# Fitting a minibinder to a bacterial Ryr domain protein

How can a small protein grip a helical surface where aromatic and aliphatic side chains lie among charged ones? It must shield nonpolar patches from water without burying unpaired charges. Here the surface belongs to a bacterial ryanodine receptor Ryr domain-containing protein, and the binder has 94 residues.

Target: MPKPDAPTVDWIARTAHEVNRAYCAALGDDSQLPWDEAPEWQRTSVIRGVVFHVQHPQAGPEDSHESWMREKRSAGWAYGEVKDADAKTHPCLVPFEQLAPSQQAKDYIFRAIVHQLTDSLPTTGGDSQ

Starting binder: MKAVKVILKLLKVVIKELKKFPDEGINKIAKELAKVFKKLKKVAEKSDSLADFVKKIKTSLKKSDLNKKLVNLLLELVEVAEKFSDDIDKKDKK

All structures here are computed models, and all binding outcomes are predictions rather than measurements. Each step makes substitutions in the working design, the best binder so far, and is compared with it. Only improvements are kept.

## Step 1

Should F21→L go into affinity maturation?

Prediction: No; it seems to undermine binding severely. Binder loop residue F21 rests against target P101, Q104, A105 and Y108. The leucine variant has no reliable placement, suggesting that this patch needs the broad aromatic ring.

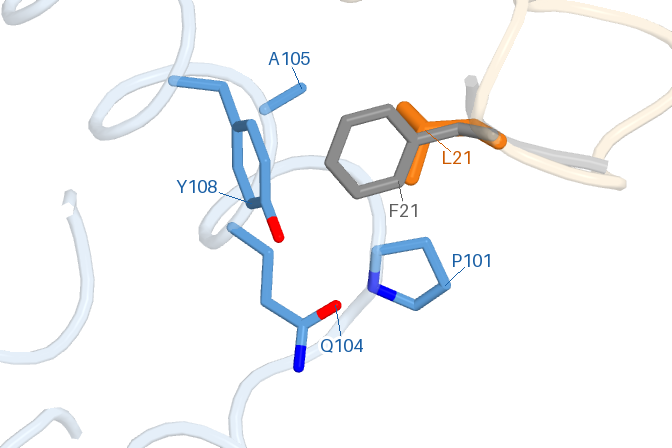
F21→L overlaid on the earlier pose, with the old side chain gray, the new orange, and target P101, Q104, A105 and Y108 blue. Each close-up shows one of several predicted models, with close polar atoms joined by dashes; the discussion ignores those that don't recur across predictions.

## Step 2

Were the binder to carry E17→V, how would it fare?

Prediction: Likely far worse. In binder helix 1, E17 lies against target Y108 and A112. Valine is shorter and less suited to helices, which may be why no convincing complex emerges.

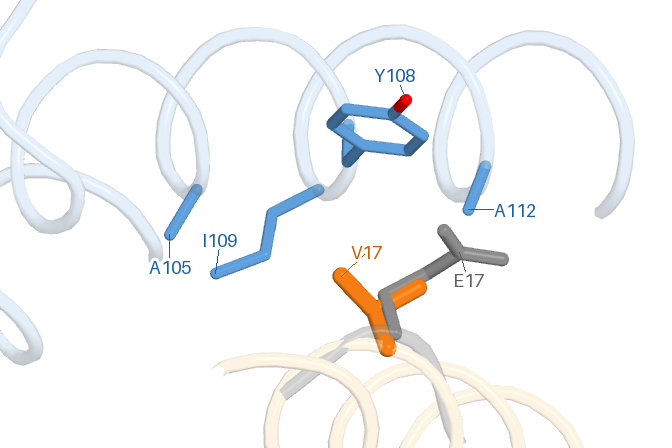
E17→V beside target A105, Y108, I109 and A112.

## Step 3

Is binding impaired by V80→A?

Prediction: Not at all; it is enhanced, and the substitution is kept. In binder helix 4, V80 touches target W11 and R14, whereas alanine makes no lasting contact. Reduced crowding or a steadier helix might explain the gain.

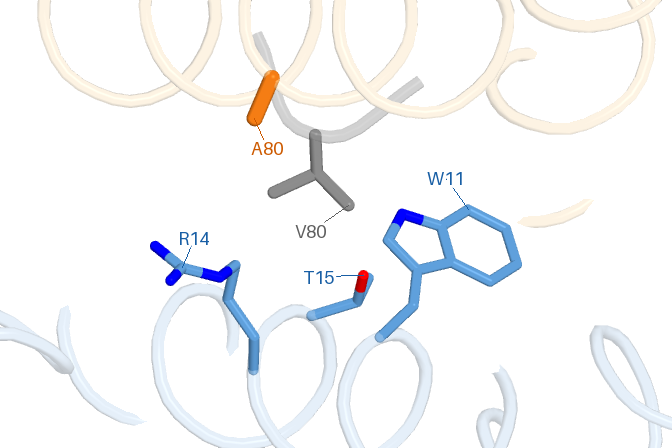
V80→A beside target W11, R14 and T15.

## Step 4

True or false: V14→T + F84→L binds about as well as the working design?

Prediction: False; it binds far worse. In binder helix 1, V14 meets target I109 and I113, while threonine reaches only I109. Binder position 84 still touches target W11. A hydroxyl among nonpolar groups may be costly, but neither substitution is tested alone.

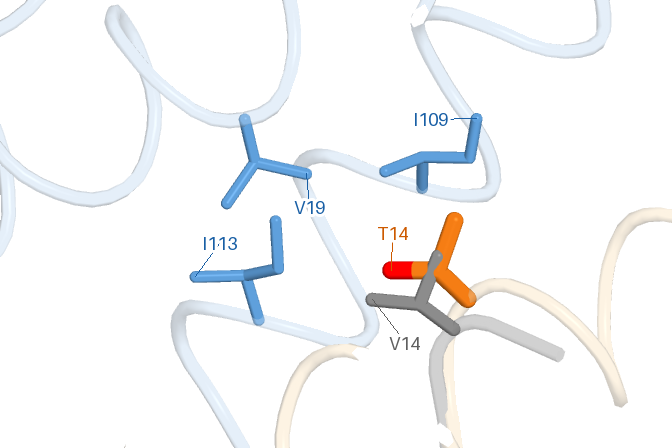
V14→T beside target V19, I109 and I113.

## Step 5

Does L18→F + F84→W + K94→Y impair binding?

Prediction: Yes, severely. Binder L18 normally nestles against target Y23 and I109, and binder F84 against target W11; terminal K94 has no stable partner. The variant cannot be placed reliably, perhaps because larger rings crowd the interface.

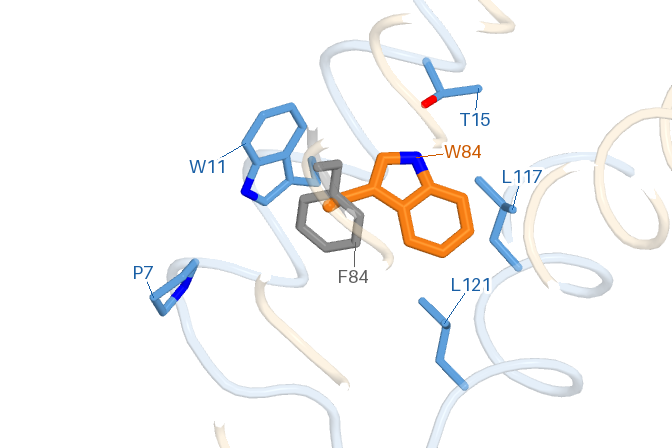
F84→W beside target W11, L117 and L121.

## Step 6

Should V13→W + K69→N + L73→Y be carried forward?

Prediction: No; it seems to weaken binding greatly. Tryptophan hydrogen-bonds to target Q116 and tyrosine reaches target R21, but the lysine's salt bridge to target D30 disappears. The binder shifts, possibly from added bulk, and its L10 loses target Q116 and L117.

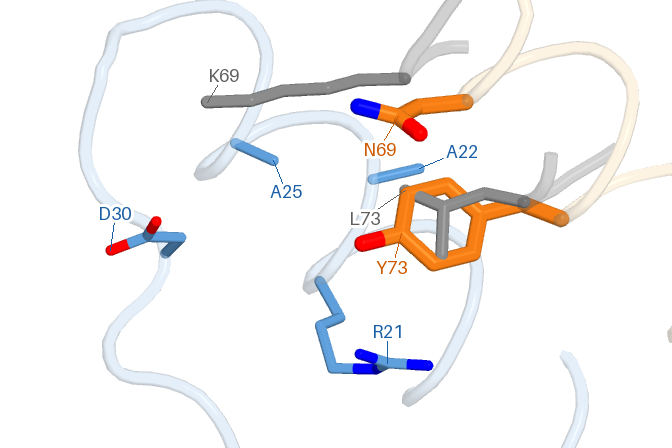
L73→Y + K69→N beside target R21, A22, A25 and D30.

## Step 7

How would a binder carrying K69→L + L73→F fare?

Prediction: Likely far worse. These helix 4 substitutions remove the charge paired with target D30 and enlarge the side chain facing target A22. No dependable complex results. As in step 6, a ring at binder position 73 may fit poorly.

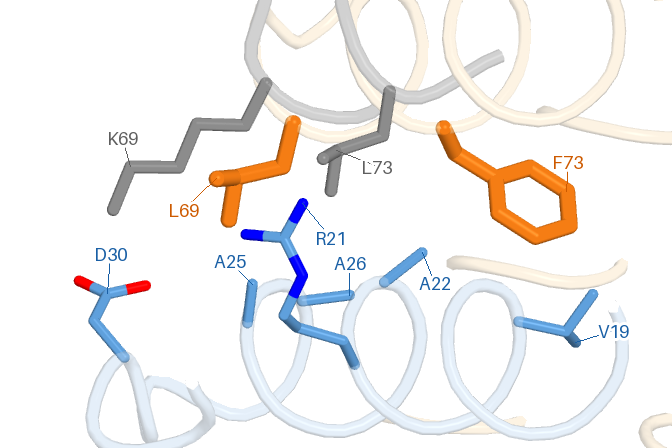
L73→F + K69→L overlaid on the earlier pose, near target A22 and D30.

## Step 8

Is binding impaired by F84→P?

Prediction: Yes, impaired. Binder F84 leans on target W11, and proline loses that contact. Lacking a backbone NH, proline may also disturb helix 4.

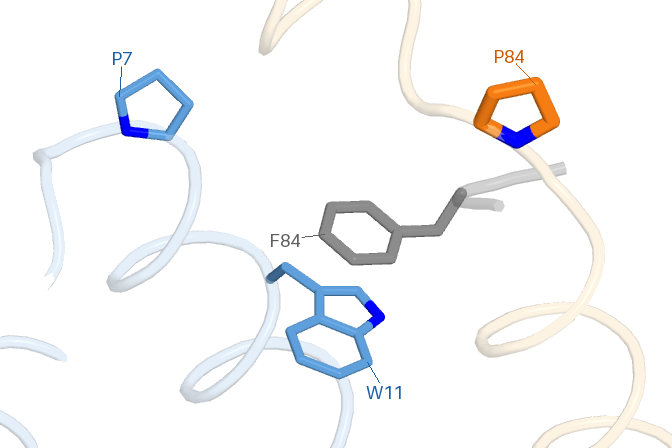
F84→P beside target P7 and W11.

## Step 9

True or false: G25→K + K69→N leaves binding about the same?

Prediction: False; it binds better, and both substitutions are kept. The new lysine in helix 2 reaches target L27, where glycine had no steady contact. The salt bridge to target D30 goes, while binder L73 and L77 gain target E18. Added packing may outweigh the lost charge pair, though neither substitution can be credited alone.

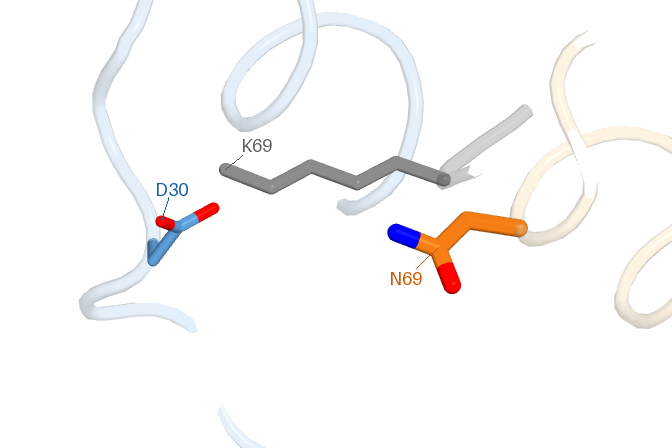
K69→N beside target D30.

## Step 10

Does I29→T + I88→L impair binding?

Prediction: Yes, binding is impaired. In binder helix 2, I29 covers target Y23, A26 and L27; the smaller, polar threonine loses L27. Binder position 88 also loses target P122. Either gap could matter.

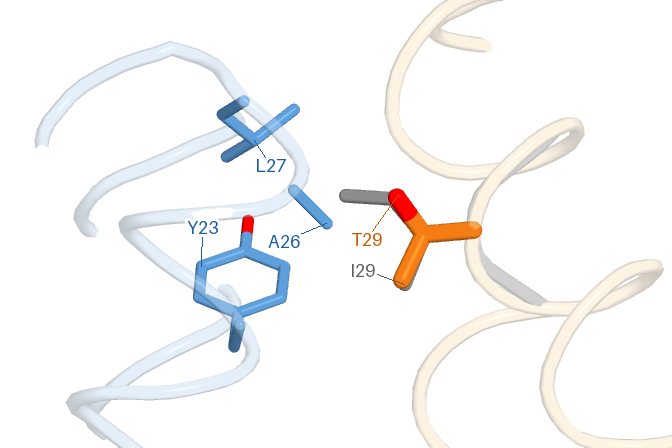
I29→T beside target Y23, A26 and L27.

## Step 11

Should F21→S + K94→Q go into affinity maturation?

Prediction: No; it seems to undermine binding badly. The binder docks differently, its residue 21 leaving the patch around target Y108 for target W11. Binder position 94 has no lasting contact either way, so the missing ring is the likelier cause.

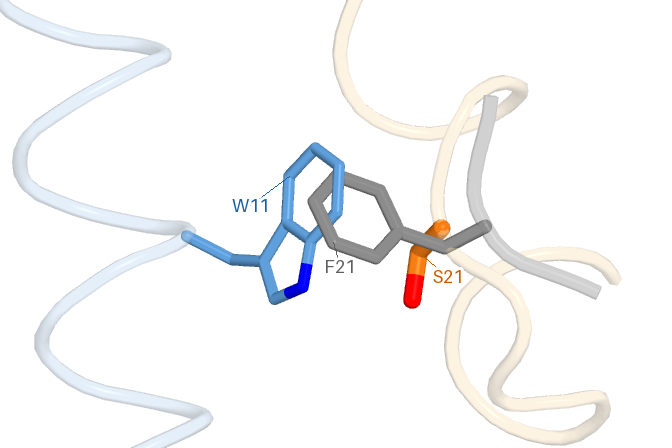
F21→S beside target W11, with the old binder overlaid on the new pose.

## Step 12

Were the binder to carry K9→E + E17→Q, how would it fare?

Prediction: Likely far worse. Binder position 9 still grazes target Q116, and glutamine retains target Y108 and A112. Both substitutions alter charges on helix 1, but the contacts do not explain the drop.

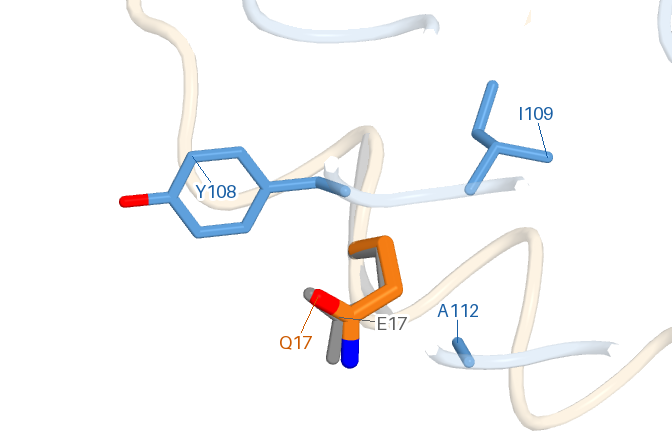
E17→Q beside target Y108, I109 and A112.

## Step 13

Is binding impaired by V13→A?

Prediction: No, it is roughly preserved, and the working design stands. Either side chain reaches target Q116 from helix 1, so valine's extra carbons appear dispensable.

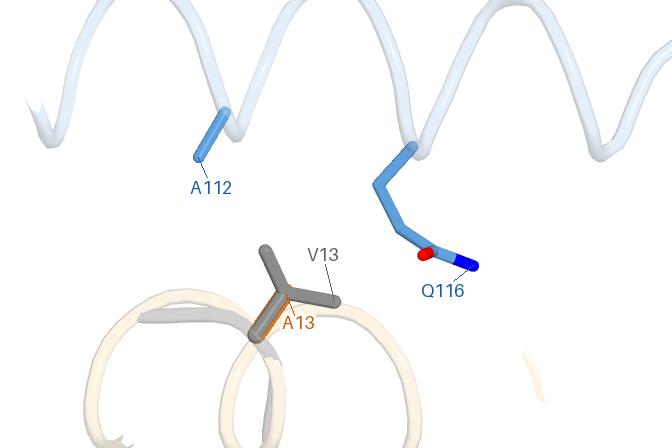
V13→A beside target A112 and Q116.

## Step 14

True or false: V13→A + K83→G + F84→L and the working design bind about equally?

Prediction: False; the variant binds better and becomes the working design. Alanine keeps target Q116, and glycine grazes target W11 where lysine had no steady partner. Leucine retains target W11 and L121 while trading T8 for L117. Elsewhere, binder N69 gains a hydrogen bond to the backbone of target A25, and binder V14 loses target I109 and I113. Since V13→A alone changes little, the helix 4 pair probably contributes, perhaps by letting that helix settle differently.

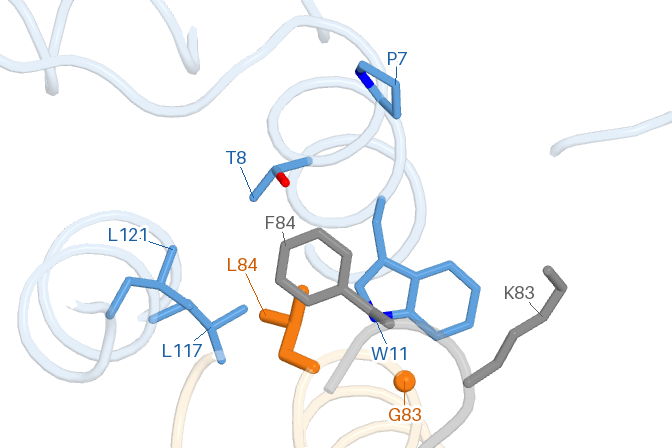
F84→L + K83→G beside target T8, W11, L117 and L121.

## Step 15

Does K91→L impair binding?

Prediction: Yes, it does. In the binder's tail, K91 hydrogen-bonds to the backbone of target D119 and lies along S120, L121 and P122. Leucine keeps only P122, plausibly because its side chain is shorter and cannot donate a hydrogen bond.

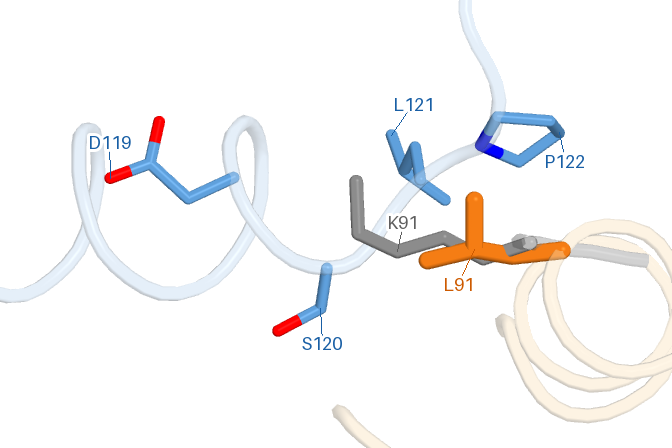
K91→L beside target D119, S120, L121 and P122.

## Step 16

Should L18→I + K91→M be carried forward?

Prediction: No; it seems to weaken binding greatly. The variant finds no trustworthy docking position. Isoleucine's branching may fit target Y23 and I109 less well than leucine's, and methionine cannot replace lysine's hydrogen bond to target D119.

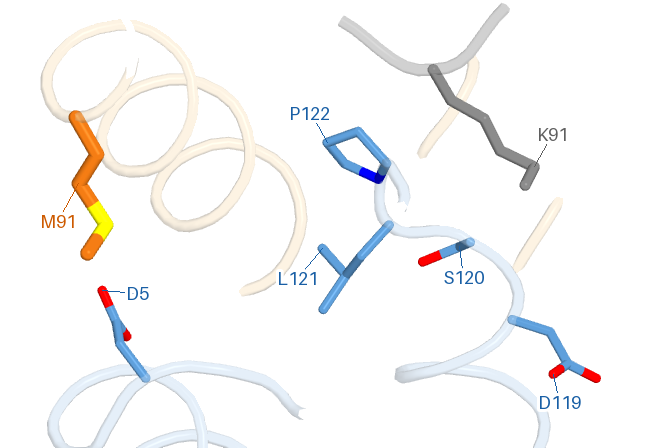
K91→M overlaid on the earlier pose, near target D119, S120, L121 and P122.

## Step 17

How would a binder carrying V6→A + E17→D + E79→D fare?

Prediction: Likely far worse. Binder position 6 now only brushes target S120, position 17 loses target A112, and position 79 loses target W11 and a salt bridge to target R14. Each side chain is shorter, so lost reach is a plausible cause.

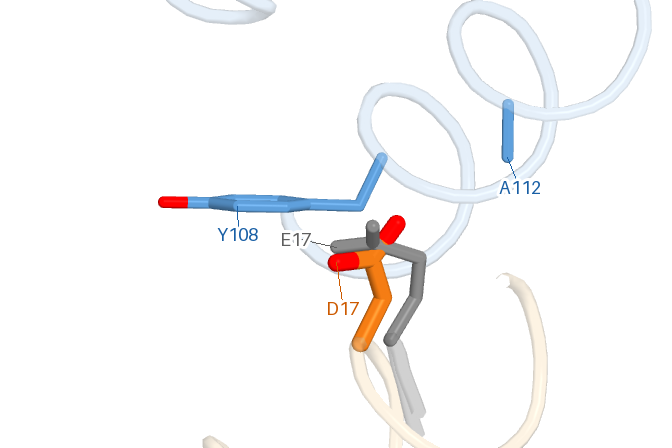
E17→D beside target Y108 and A112.

## Which design is best overall?

The design from step 14 carries V13→A + G25→K + K69→N + V80→A + K83→G + F84→L. It is predicted to bind far better than the start, with a confidently modelled interface.

Final binder: MKAVKVILKLLKAVIKELKKFPDEKINKIAKELAKVFKKLKKVAEKSDSLADFVKKIKTSLKKSDLNKNLVNLLLELVEAAEGLSDDIDKKDKK

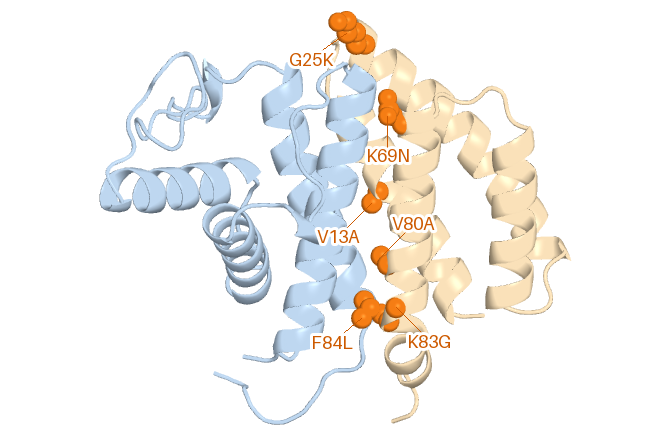
The final complex, with the target pale blue, the binder pale orange and substituted side chains as orange spheres.

## What does this target want from a binder?

The predictions favor an aromatic ring at binder position 21, against target P101 through Y108, with glutamate nearby at 17. Binder L10, L18 and I29 supply aliphatic cover for target I113, I109 and L27, respectively.

Along binder helix 4, they favor modest bulk: leucine at 73, alanine at 80 and, in combination, glycine at 83 with leucine at 84 near target W11. Binder K25 and N69 are also favored as a pair. Long polar side chains complete the modelled interface, with binder E79 reaching target R14 and binder K91 reaching the backbone of target D119.

The predictions disfavor shrinking binder F21, valine at 17, proline at 84 and leucine at 91. Rings at 13, 18 or 73 and threonine at 14 or 29 also look risky, though that evidence comes only from combined substitutions.